Designing a minibinder against Burkholderiales adenylate kinase

This site on Burkholderiales adenylate kinase mixes greasy and charged surface. Leucine, methionine and alanine sit among glutamate, aspartate and arginine on the target's helices, so a binder has to cover nonpolar groups without stranding charges that would otherwise be bathed in water. All structures and binding effects here come from computation, and none from measurement.

The target sequence is: MTIFVAGMHGVGKTFLAKPACERLGLLHATASQLIREERGTASWGTDKRSNAIDENQRALIAAVSRVRATGRTLLLDGHFVLRGSDGEPVLLAPEVFRDLGCVGVVLLEAKVEQIAPRLRDRGDNSWTMQQIARFVAEESKHAEHVCSHLNLQYRKIESPTPECFDEMVAALMI

The starting binder, with 82 residues, is: MRYRLRLPPRGYGPRRARDERGYYPTEEDVEFNRLLIEGLLANLRDPNISPERRRQYEIYLRYFRRLLRRVEAYVARRRARQ

Predicted starting complex, target first:
């Protein structure tokens, strides 16, 4: 089974999620890491009829399916909304999250004033304050839509302490 | 009659990061932790629980019981000062 940790870039997903997995005995991965590893395998066959986003989601589902086969619970960092090549939001289809075996979602939020400096500190100057606010809103809106459609447990939290984050993850598991 | 306590959704507002106004545990945190522990105990009473799930919930129960003691002590000390 999979617990999905969502939120805008720079919101602090990995900062909270990785230590929580140590404390709760969960597997941790990021979607981008699993996609990179899966697409780099010798057995990966690129479907030239698919666009890059579809290909990445197929790779993610394949990687997560192998983790699920182990019986271990995965805490997976990712996004509901991606930034397209033109800078516009791309909403991931709800069936992606069904096929990942999601049983619940924690959506992390933070104030734009907290996110913007973190992105700049990472060398990412491609985001305006207005774009950050837009993608925070799009992420929340689409996450709520997908969780409602799939009847997933859903918890939205702004800038939690590690203890609060652990509590939310544990609550999704029971 | 069989009983299963499901942990209700956490409907309390988000906790704030520490800042000039300070973040600290409140009575809401005590209540949430008590409900979480009750949910864990209810699931551990199910004789059909898988061994893996039992192991996970026993780890969580130890962790959240320690956390609850700290949170209760903090709230009690703050209340006594007010």
């Amino acid at each position: 089974m999979t617990i999905f940790v969502a939120g805008m870039h720079g919101v602090g997903k990995t900062f909270l999620a990785k230590p929580a997995c140590e404390r709760l005995g969960l597997l941790h991965a990021t979607a981008s890491q699993l996609i990179r590893e899966e697409r780099g395998t010798a057995s990966w066959g690129t479907d030239k009829r698919s666009n890059a986003i579809d290909e990445n989601q197929r790779a993610l589902i394949a990687a997560v399916s192998r983790v699920r086969a182990t019986g271990r619970t995965l805490l997976l960092d990712g996004h509901f909304v991606l930034r397209g090549s033109d800078g516009e939001p791309v909403l991931l289809a709800p069936e992606v999250f069904r096929d990942l075996g999601c049983v619940g979602v924690v959506l992390l939020e933070a104030k734009v004033e907290q996110i913007a400096p973190r992105l700049r500190d990472r060398g990412d100057n491609s985001w305006t304050m207005q774009q950050i606010a837009r993608f925070v809103a799009e992420e929340s809106k689409h996450a709520e839509h997908v969780c409602s459609h799939l009847n997933l447990q859903y918890r939205k939290i702004e800038s939690p302490t590690p203890e609060c984050f652990d509590e939310m993850v544990a609550a999704l598991m029971i | 009659m069989r009983y299963r306590l499901r942990l209700p959704p956490r409907g309390y507002g988000p906790r704030r990061a520490r800042d000039e106004r300070g973040y600290y545990p409140t009575e809401e945190d005590v209540e949430f932790n008590r409900l979480l522990i009750e949910g864990l105990l209810a699931n551990l009473r199910d004789p059909n629980i898988s061994p893996e799930r039992r192991r996970q919930y026993e780890i969580y129960l130890r962790y959240f019981r320690r956390l609850l003691r700290r949170v209760e002590a903090y709230v009690a000390r703050r209340r006594a000062r007010q």

Every swap is made in the binder, and each design is compared with the parent sequence, meaning the best one so far.

The first design combines Tyr57Asp and Tyr63Arg, and it underperforms badly in silico. Both positions lie in the binder's second helix. In the parent, Tyr57 hydrogen-bonds to the backbone of target Met173 and rests on Ile174, while Tyr63 covers target Arg23, Leu24 and Asp166 and hydrogen-bonds to that aspartate. The variant has no reliable pose, perhaps because charged groups replace rings that lay against nonpolar atoms.

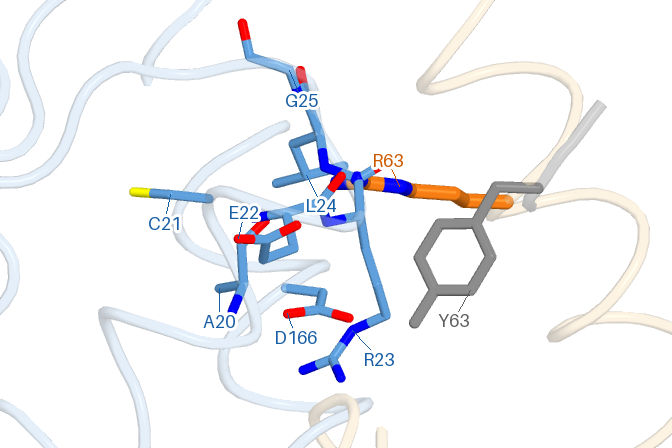
Tyr63Arg overlaid on the parent's pose near target Arg23, Leu24 and Asp166, with the old side chain gray, the new one orange and target residues blue. Each close-up shows one of several predicted models, with close polar atoms joined by dashes; a bond that most other predictions lack is treated as absent in the text.

Tyr60Glu with Arg70Val, also in the second helix, underperforms by a wide margin, and its placement is uncertain. Tyr60 had packed against target Leu24 and Met173 and hydrogen-bonded to the Leu24 backbone, whereas Arg70 only grazed target Glu163. A carboxylate beside leucine and methionine is the likelier culprit, since it would lose water without gaining a partner.

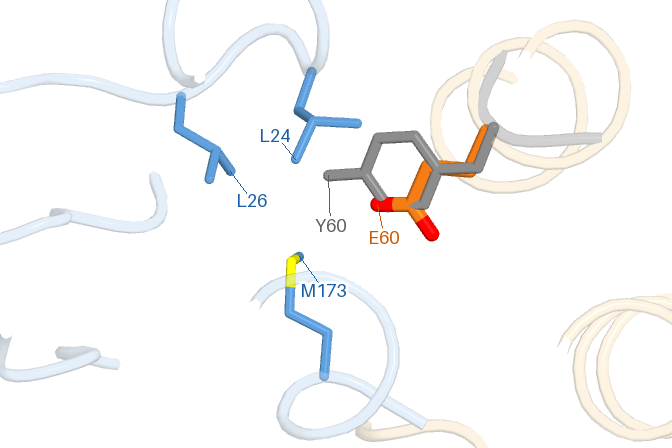
Tyr60Glu laid onto the parent's pose, with target Leu24, Leu26 and Met173.

Pairing Arg16Lys with Leu36Val gives a design that greatly underperforms. Arg16, in the binder's loop, had only brushed target Thr161, but Leu36 in the first helix spanned target Glu167, Ala170, Ala171 and Ile174. Valine may be too short for that surface, though no dependable complex emerges to show it.

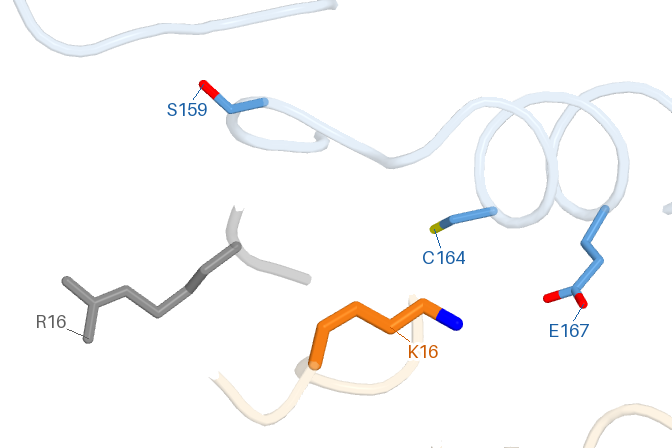
Arg16Lys superimposed on the parent's pose near target Ser159, Cys164 and Glu167.

With Asn33Gln and Ala42Arg in the first helix, the design outperforms the parent in silico. Asn33 already hydrogen-bonded to target Glu167, and glutamine, one methylene longer, keeps that bond while also packing against the glutamate. Position 42 has no lasting target contact before or after. The extra reach at 33 is the visible explanation, although the swaps are not tested apart. Both enter the parent sequence.

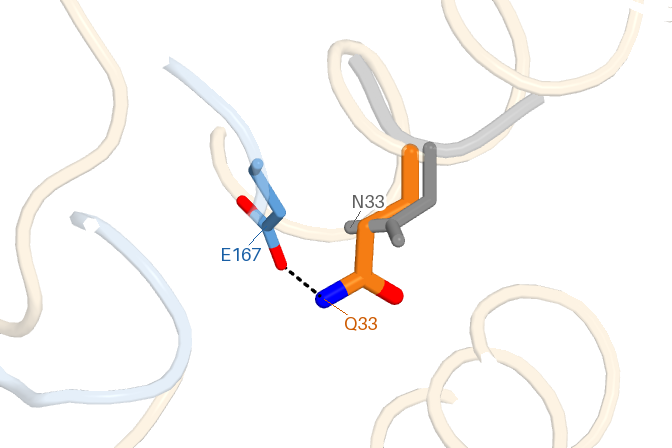
Asn33Gln beside target Glu167.

Arg16Lys together with Leu36Asp underperforms severely and yields no trustworthy pose. In the updated parent, Arg16 hydrogen-bonds to target Thr161 and touches Cys164, and Leu36 lies on target Glu167, Ala170 and Ala171. Aspartate would put negative charge beside a glutamate and on alanine methyl groups. Arg16Lys accompanies both Leu36 swaps so far, however, so it may share the blame.

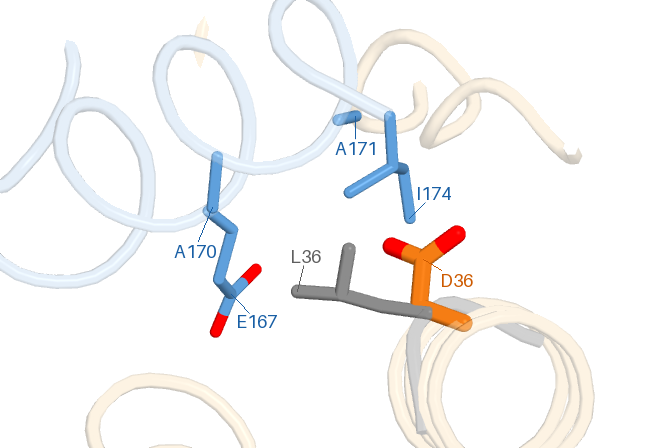
Leu36Asp set onto the parent's pose, facing target Glu167, Ala170, Ala171 and Ile174.

The design carrying Arg2Phe and Tyr63Gly underperforms. Phenylalanine cannot make the hydrogen bond from Arg2 to the backbone of target Met173, and it finds no stable contact. Glycine gives up the tyrosine's packing and its bond to target Asp166, merely skimming Arg23 and Leu24. The binder shifts, its Tyr23 reaching target Ile157, Glu158 and Ser159 while its Pro14 and Leu36 lose contacts. The new interactions apparently do not repay the losses.

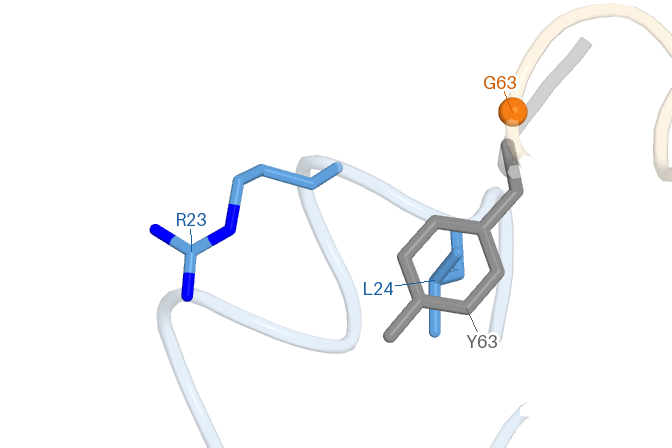
Tyr63Gly near target Arg23 and Leu24, with the old binder laid onto the new pose.

Pro8Lys plus Asp29Ser also underperforms in silico. The backbone of loop residue Pro8 had hydrogen-bonded to target Arg155, which the lysine hardly reaches. Serine removes a first-helix negative charge near target Glu167, which ought to help. Any such benefit seems outweighed, possibly because proline held the loop in shape or because lysine brings like charge toward Arg155.

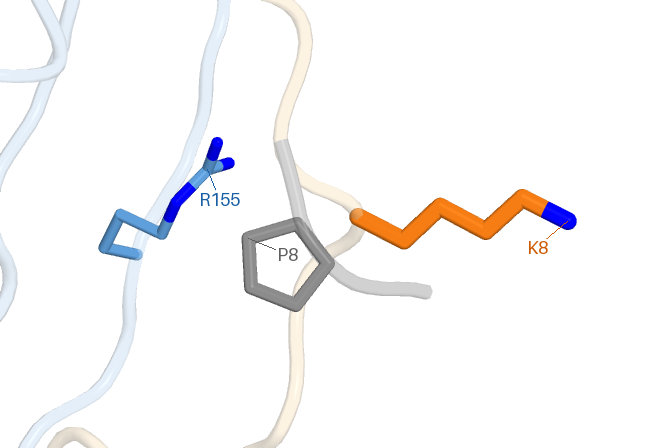
Pro8Lys by target Arg155, with the old binder overlaid on the new pose.

Swapping in Leu7Gln and Arg16Tyr produces a design that underperforms. The loop loses Leu7's light touches on target Gln153, Arg155 and Ala171. Tyr16 packs on target Thr161 and hydrogen-bonds to Glu167, replacing the arginine's bond to Thr161 and contact with Cys164. In the shifted pose, binder Glu52 pairs with target Arg72, but binder Arg55 approaches that same positive charge. These mixed changes point to no single cause.

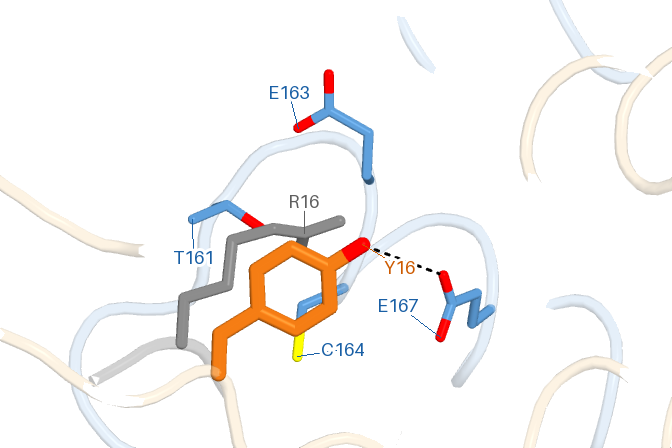
Arg16Tyr among target Thr161, Glu163, Cys164 and Glu167.

Pro9Asn with Leu67Trp underperforms heavily. In the second helix, tryptophan keeps the leucine's contact with target Glu163 and adds a hydrogen bond to Glu167. In the loop, however, the backbone bond from Pro9 to target Arg155 gives way to glancing contacts, and binder Pro14 leaves target Met168. A loosened loop or an oversized indole could account for the drop.

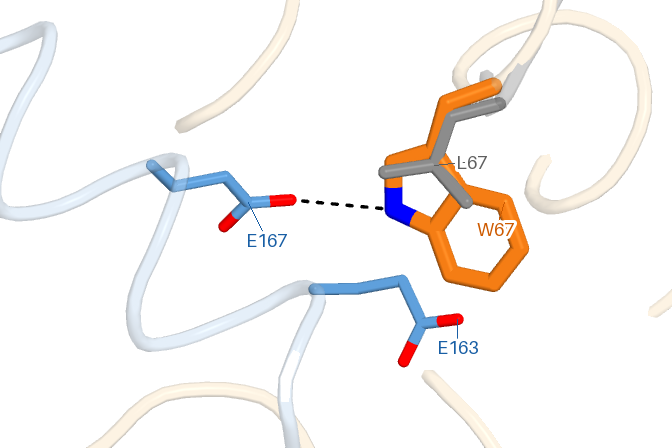
Leu67Trp with target Glu163 and Glu167.

Leu36Pro and Phe64Ala make a design that underperforms drastically, with no credible docking position. Leu36 and Phe64 had converged from the two helices on target Glu167 and Ala170, and Phe64 also covered target Leu24 and Asp166. Alanine removes the ring and proline tends to break a helix, so both packing and fold may suffer.

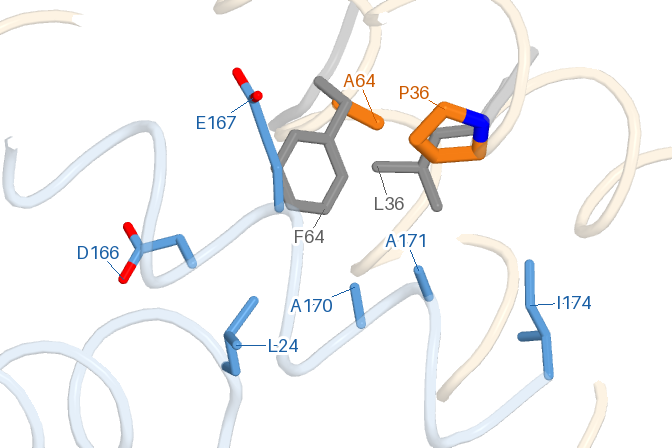
Leu36Pro and Phe64Ala on the parent's pose, near target Leu24, Asp166, Glu167, Ala170, Ala171 and Ile174.

The loop swaps Leu5Ile and Leu7Asp together underperform. Asp7 turns a faint contact with target Arg155 into a salt bridge, while Ile5 keeps target Ile174 but loses Ala171. An ion pair open to water often yields little, and this one may not make up for the lost nonpolar contact.

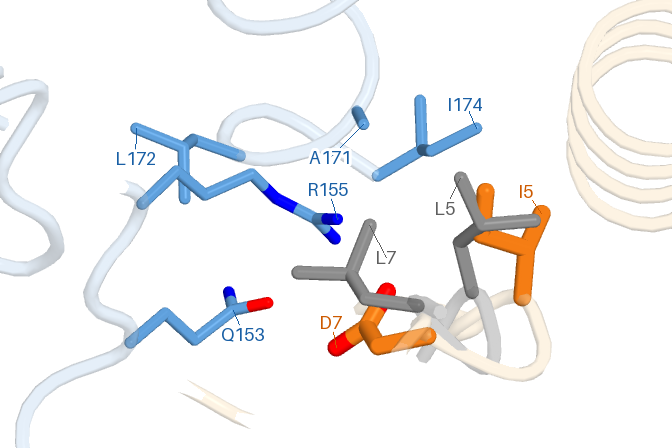
Leu5Ile and Leu7Asp with target Gln153, Arg155, Ala171 and Ile174.

Combining Pro8Ile with Arg15Trp, the next design underperforms by a large amount. Arg15 had no persistent contact, whereas Trp15 hydrogen-bonds to target Thr161 and packs on Cys164. The pose moves, and binder Arg70 pairs with target Glu163, but Ile8 loses the backbone bond to target Arg155. Both replacements of Pro8 forfeit that bond, which suggests that the proline helps position the loop.

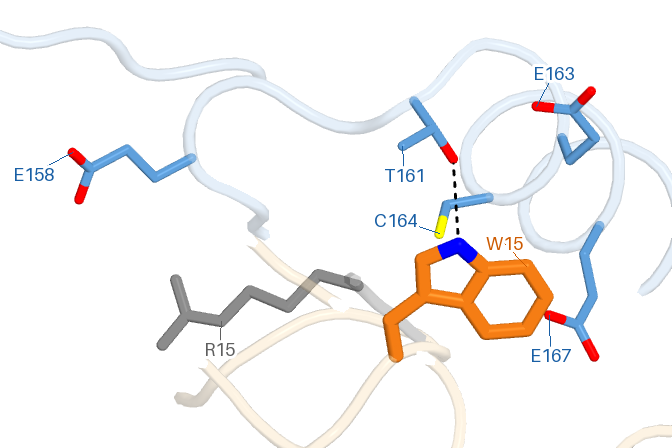
Arg15Trp near target Thr161, Glu163, Cys164 and Glu167.

Leu5Phe alongside Leu36Ile underperforms sharply in silico. Phe5 retains only target Ile174, and Ile36 only target Glu167, so these positions no longer cover Ala170 or Ala171. Binder Arg10 picks up target Leu152 and Tyr154 without rescuing the design. Since isoleucine and leucine are isomers, shape may matter here as much as greasiness.

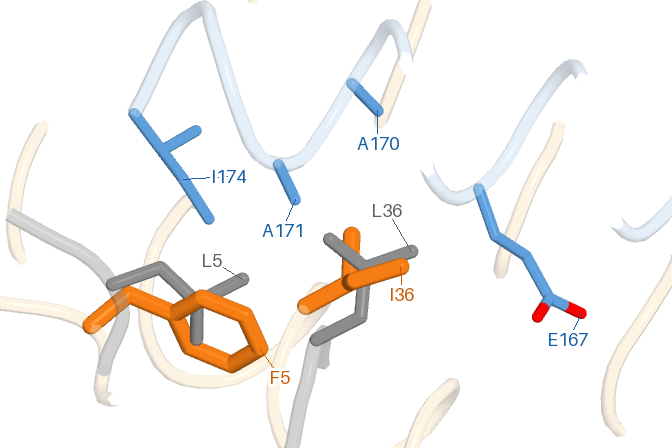
Leu36Ile and Leu5Phe with target Glu167, Ala170, Ala171 and Ile174.

A design with Tyr23Phe and Leu67Glu underperforms the parent. The ring at loop position 23 rests on target Thr161 with or without its hydroxyl. At 67, packing against target Glu163 becomes a close approach of like charges, making repulsion the more plausible cause.

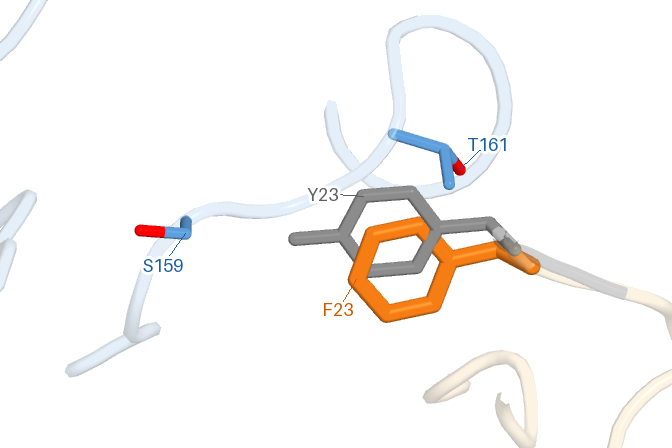
Tyr23Phe beside target Ser159 and Thr161.

Pro25Phe with Tyr60Leu outperforms the parent by a wide margin in silico. Loop residue Pro25 had no regular contact, but phenylalanine packs on target Glu163, probably using the glutamate's methylene groups. Leu60 drops the tyrosine's hydrogen bond yet still packs on target Leu24 and Met173. Taken with the glutamate variant, this suggests that position 60 mainly needs nonpolar surface. The pose shifts, and salt bridges form from binder Arg10 to target Glu167 and from binder Glu52 to target Arg72, while binder Pro14 leaves target Cys164. The credit cannot be divided, and both swaps join the parent sequence.

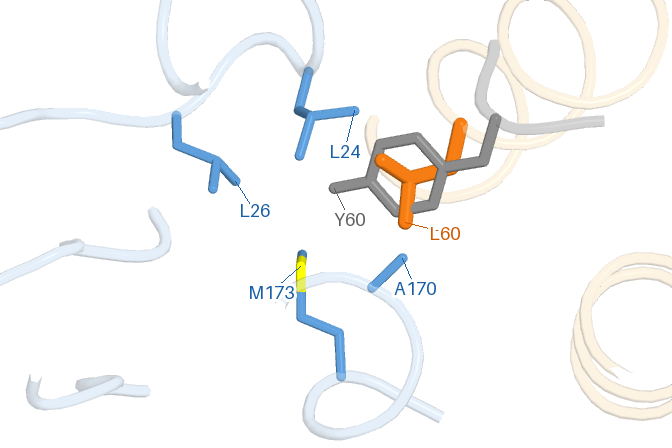
Tyr60Leu among target Leu24, Leu26, Ala170 and Met173.

Arg10Asp and Tyr12Arg, both in the loop, leave the design level with the parent. The salt bridge from Arg10 to target Glu167 disappears, position 12 trades a slight touch on target Glu158 for one on Arg155, and binder Leu5 gains target Ala171. The bridge is thus either worth little or compensated. Neither swap is kept.

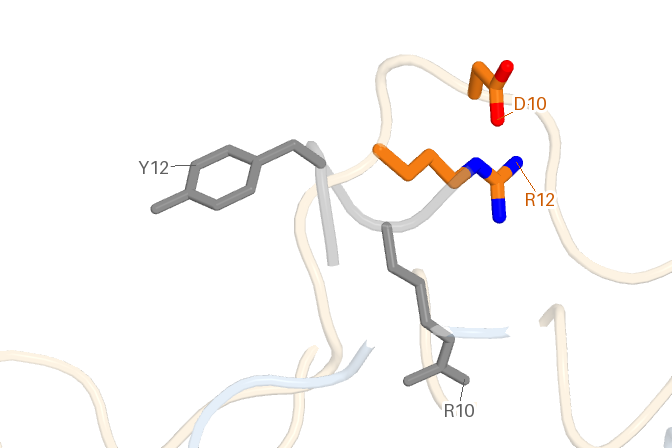
Tyr12Arg and Arg10Asp, with the old binder laid onto the new pose and no target residue near enough to draw.

Tyr24Trp with Tyr57Phe performs about the same as the parent, which stays in place. In the loop, Trp24 keeps target Thr161 but loses the packing and hydrogen bond at Glu163. Phe57 gives up the bond to the backbone of target Met173 and packs on Met173 and Ile174, while binder Arg53 leaves target Met1 and Thr73. Neither hydroxyl appears essential.

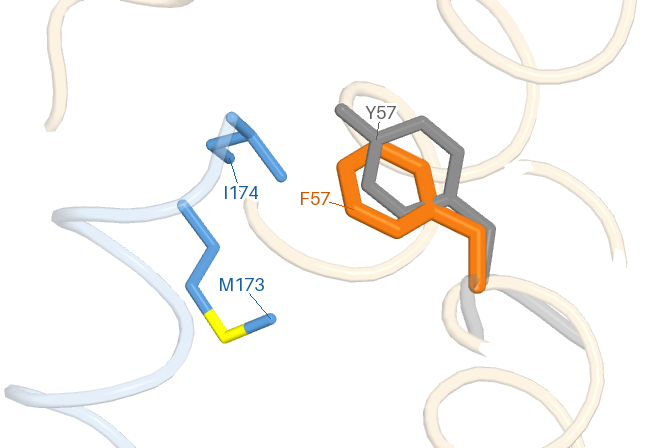
Tyr57Phe against target Met173 and Ile174.

The best design overall carries Pro25Phe, Asn33Gln, Ala42Arg and Tyr60Leu, and it far outperforms the start in silico, with a confidently modelled interface. Its sequence is: MRYRLRLPPRGYGPRRARDERGYYFTEEDVEFQRLLIEGLLRNLRDPNISPERRRQYEILLRYFRRLLRRVEAYVARRRARQ

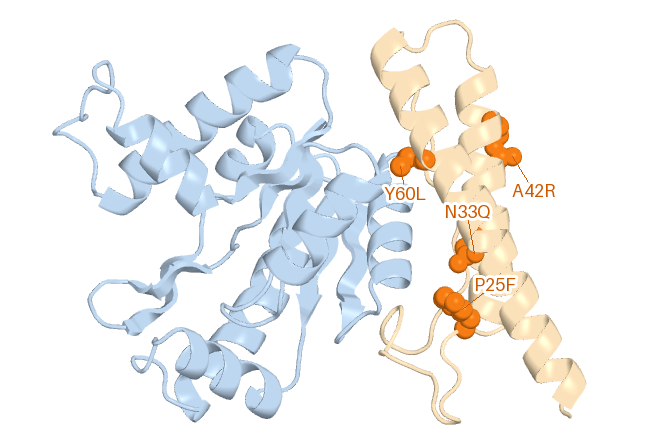
The final complex, with the target pale blue, the binder pale orange and side chains that differ from the start as orange spheres.

The predictions favor nonpolar coverage of target Leu24, Ala170, Ala171, Met173 and Ile174, with the caveat that every swap was tested in a pair. On the binder, that means leucine at 36 and 60, tyrosine or phenylalanine at 57 and phenylalanine at 64, supported by Leu5 and Leu40. Along the target's acidic edge, they favor side chains that can lie against the acids and sometimes donate a hydrogen bond: Tyr63 at target Asp166, Gln33 at target Glu167, and Phe25 and Leu67 at target Glu163. Keeping binder Pro8 and Pro9 is also favored. The changes to avoid are acids at 36, 57, 60 or 67, shorter, beta-branched or helix-breaking residues at 36, and loss of the rings at 63 and 64. An added salt bridge or hydrogen bond does not by itself improve predicted binding, particularly when other contacts are given up.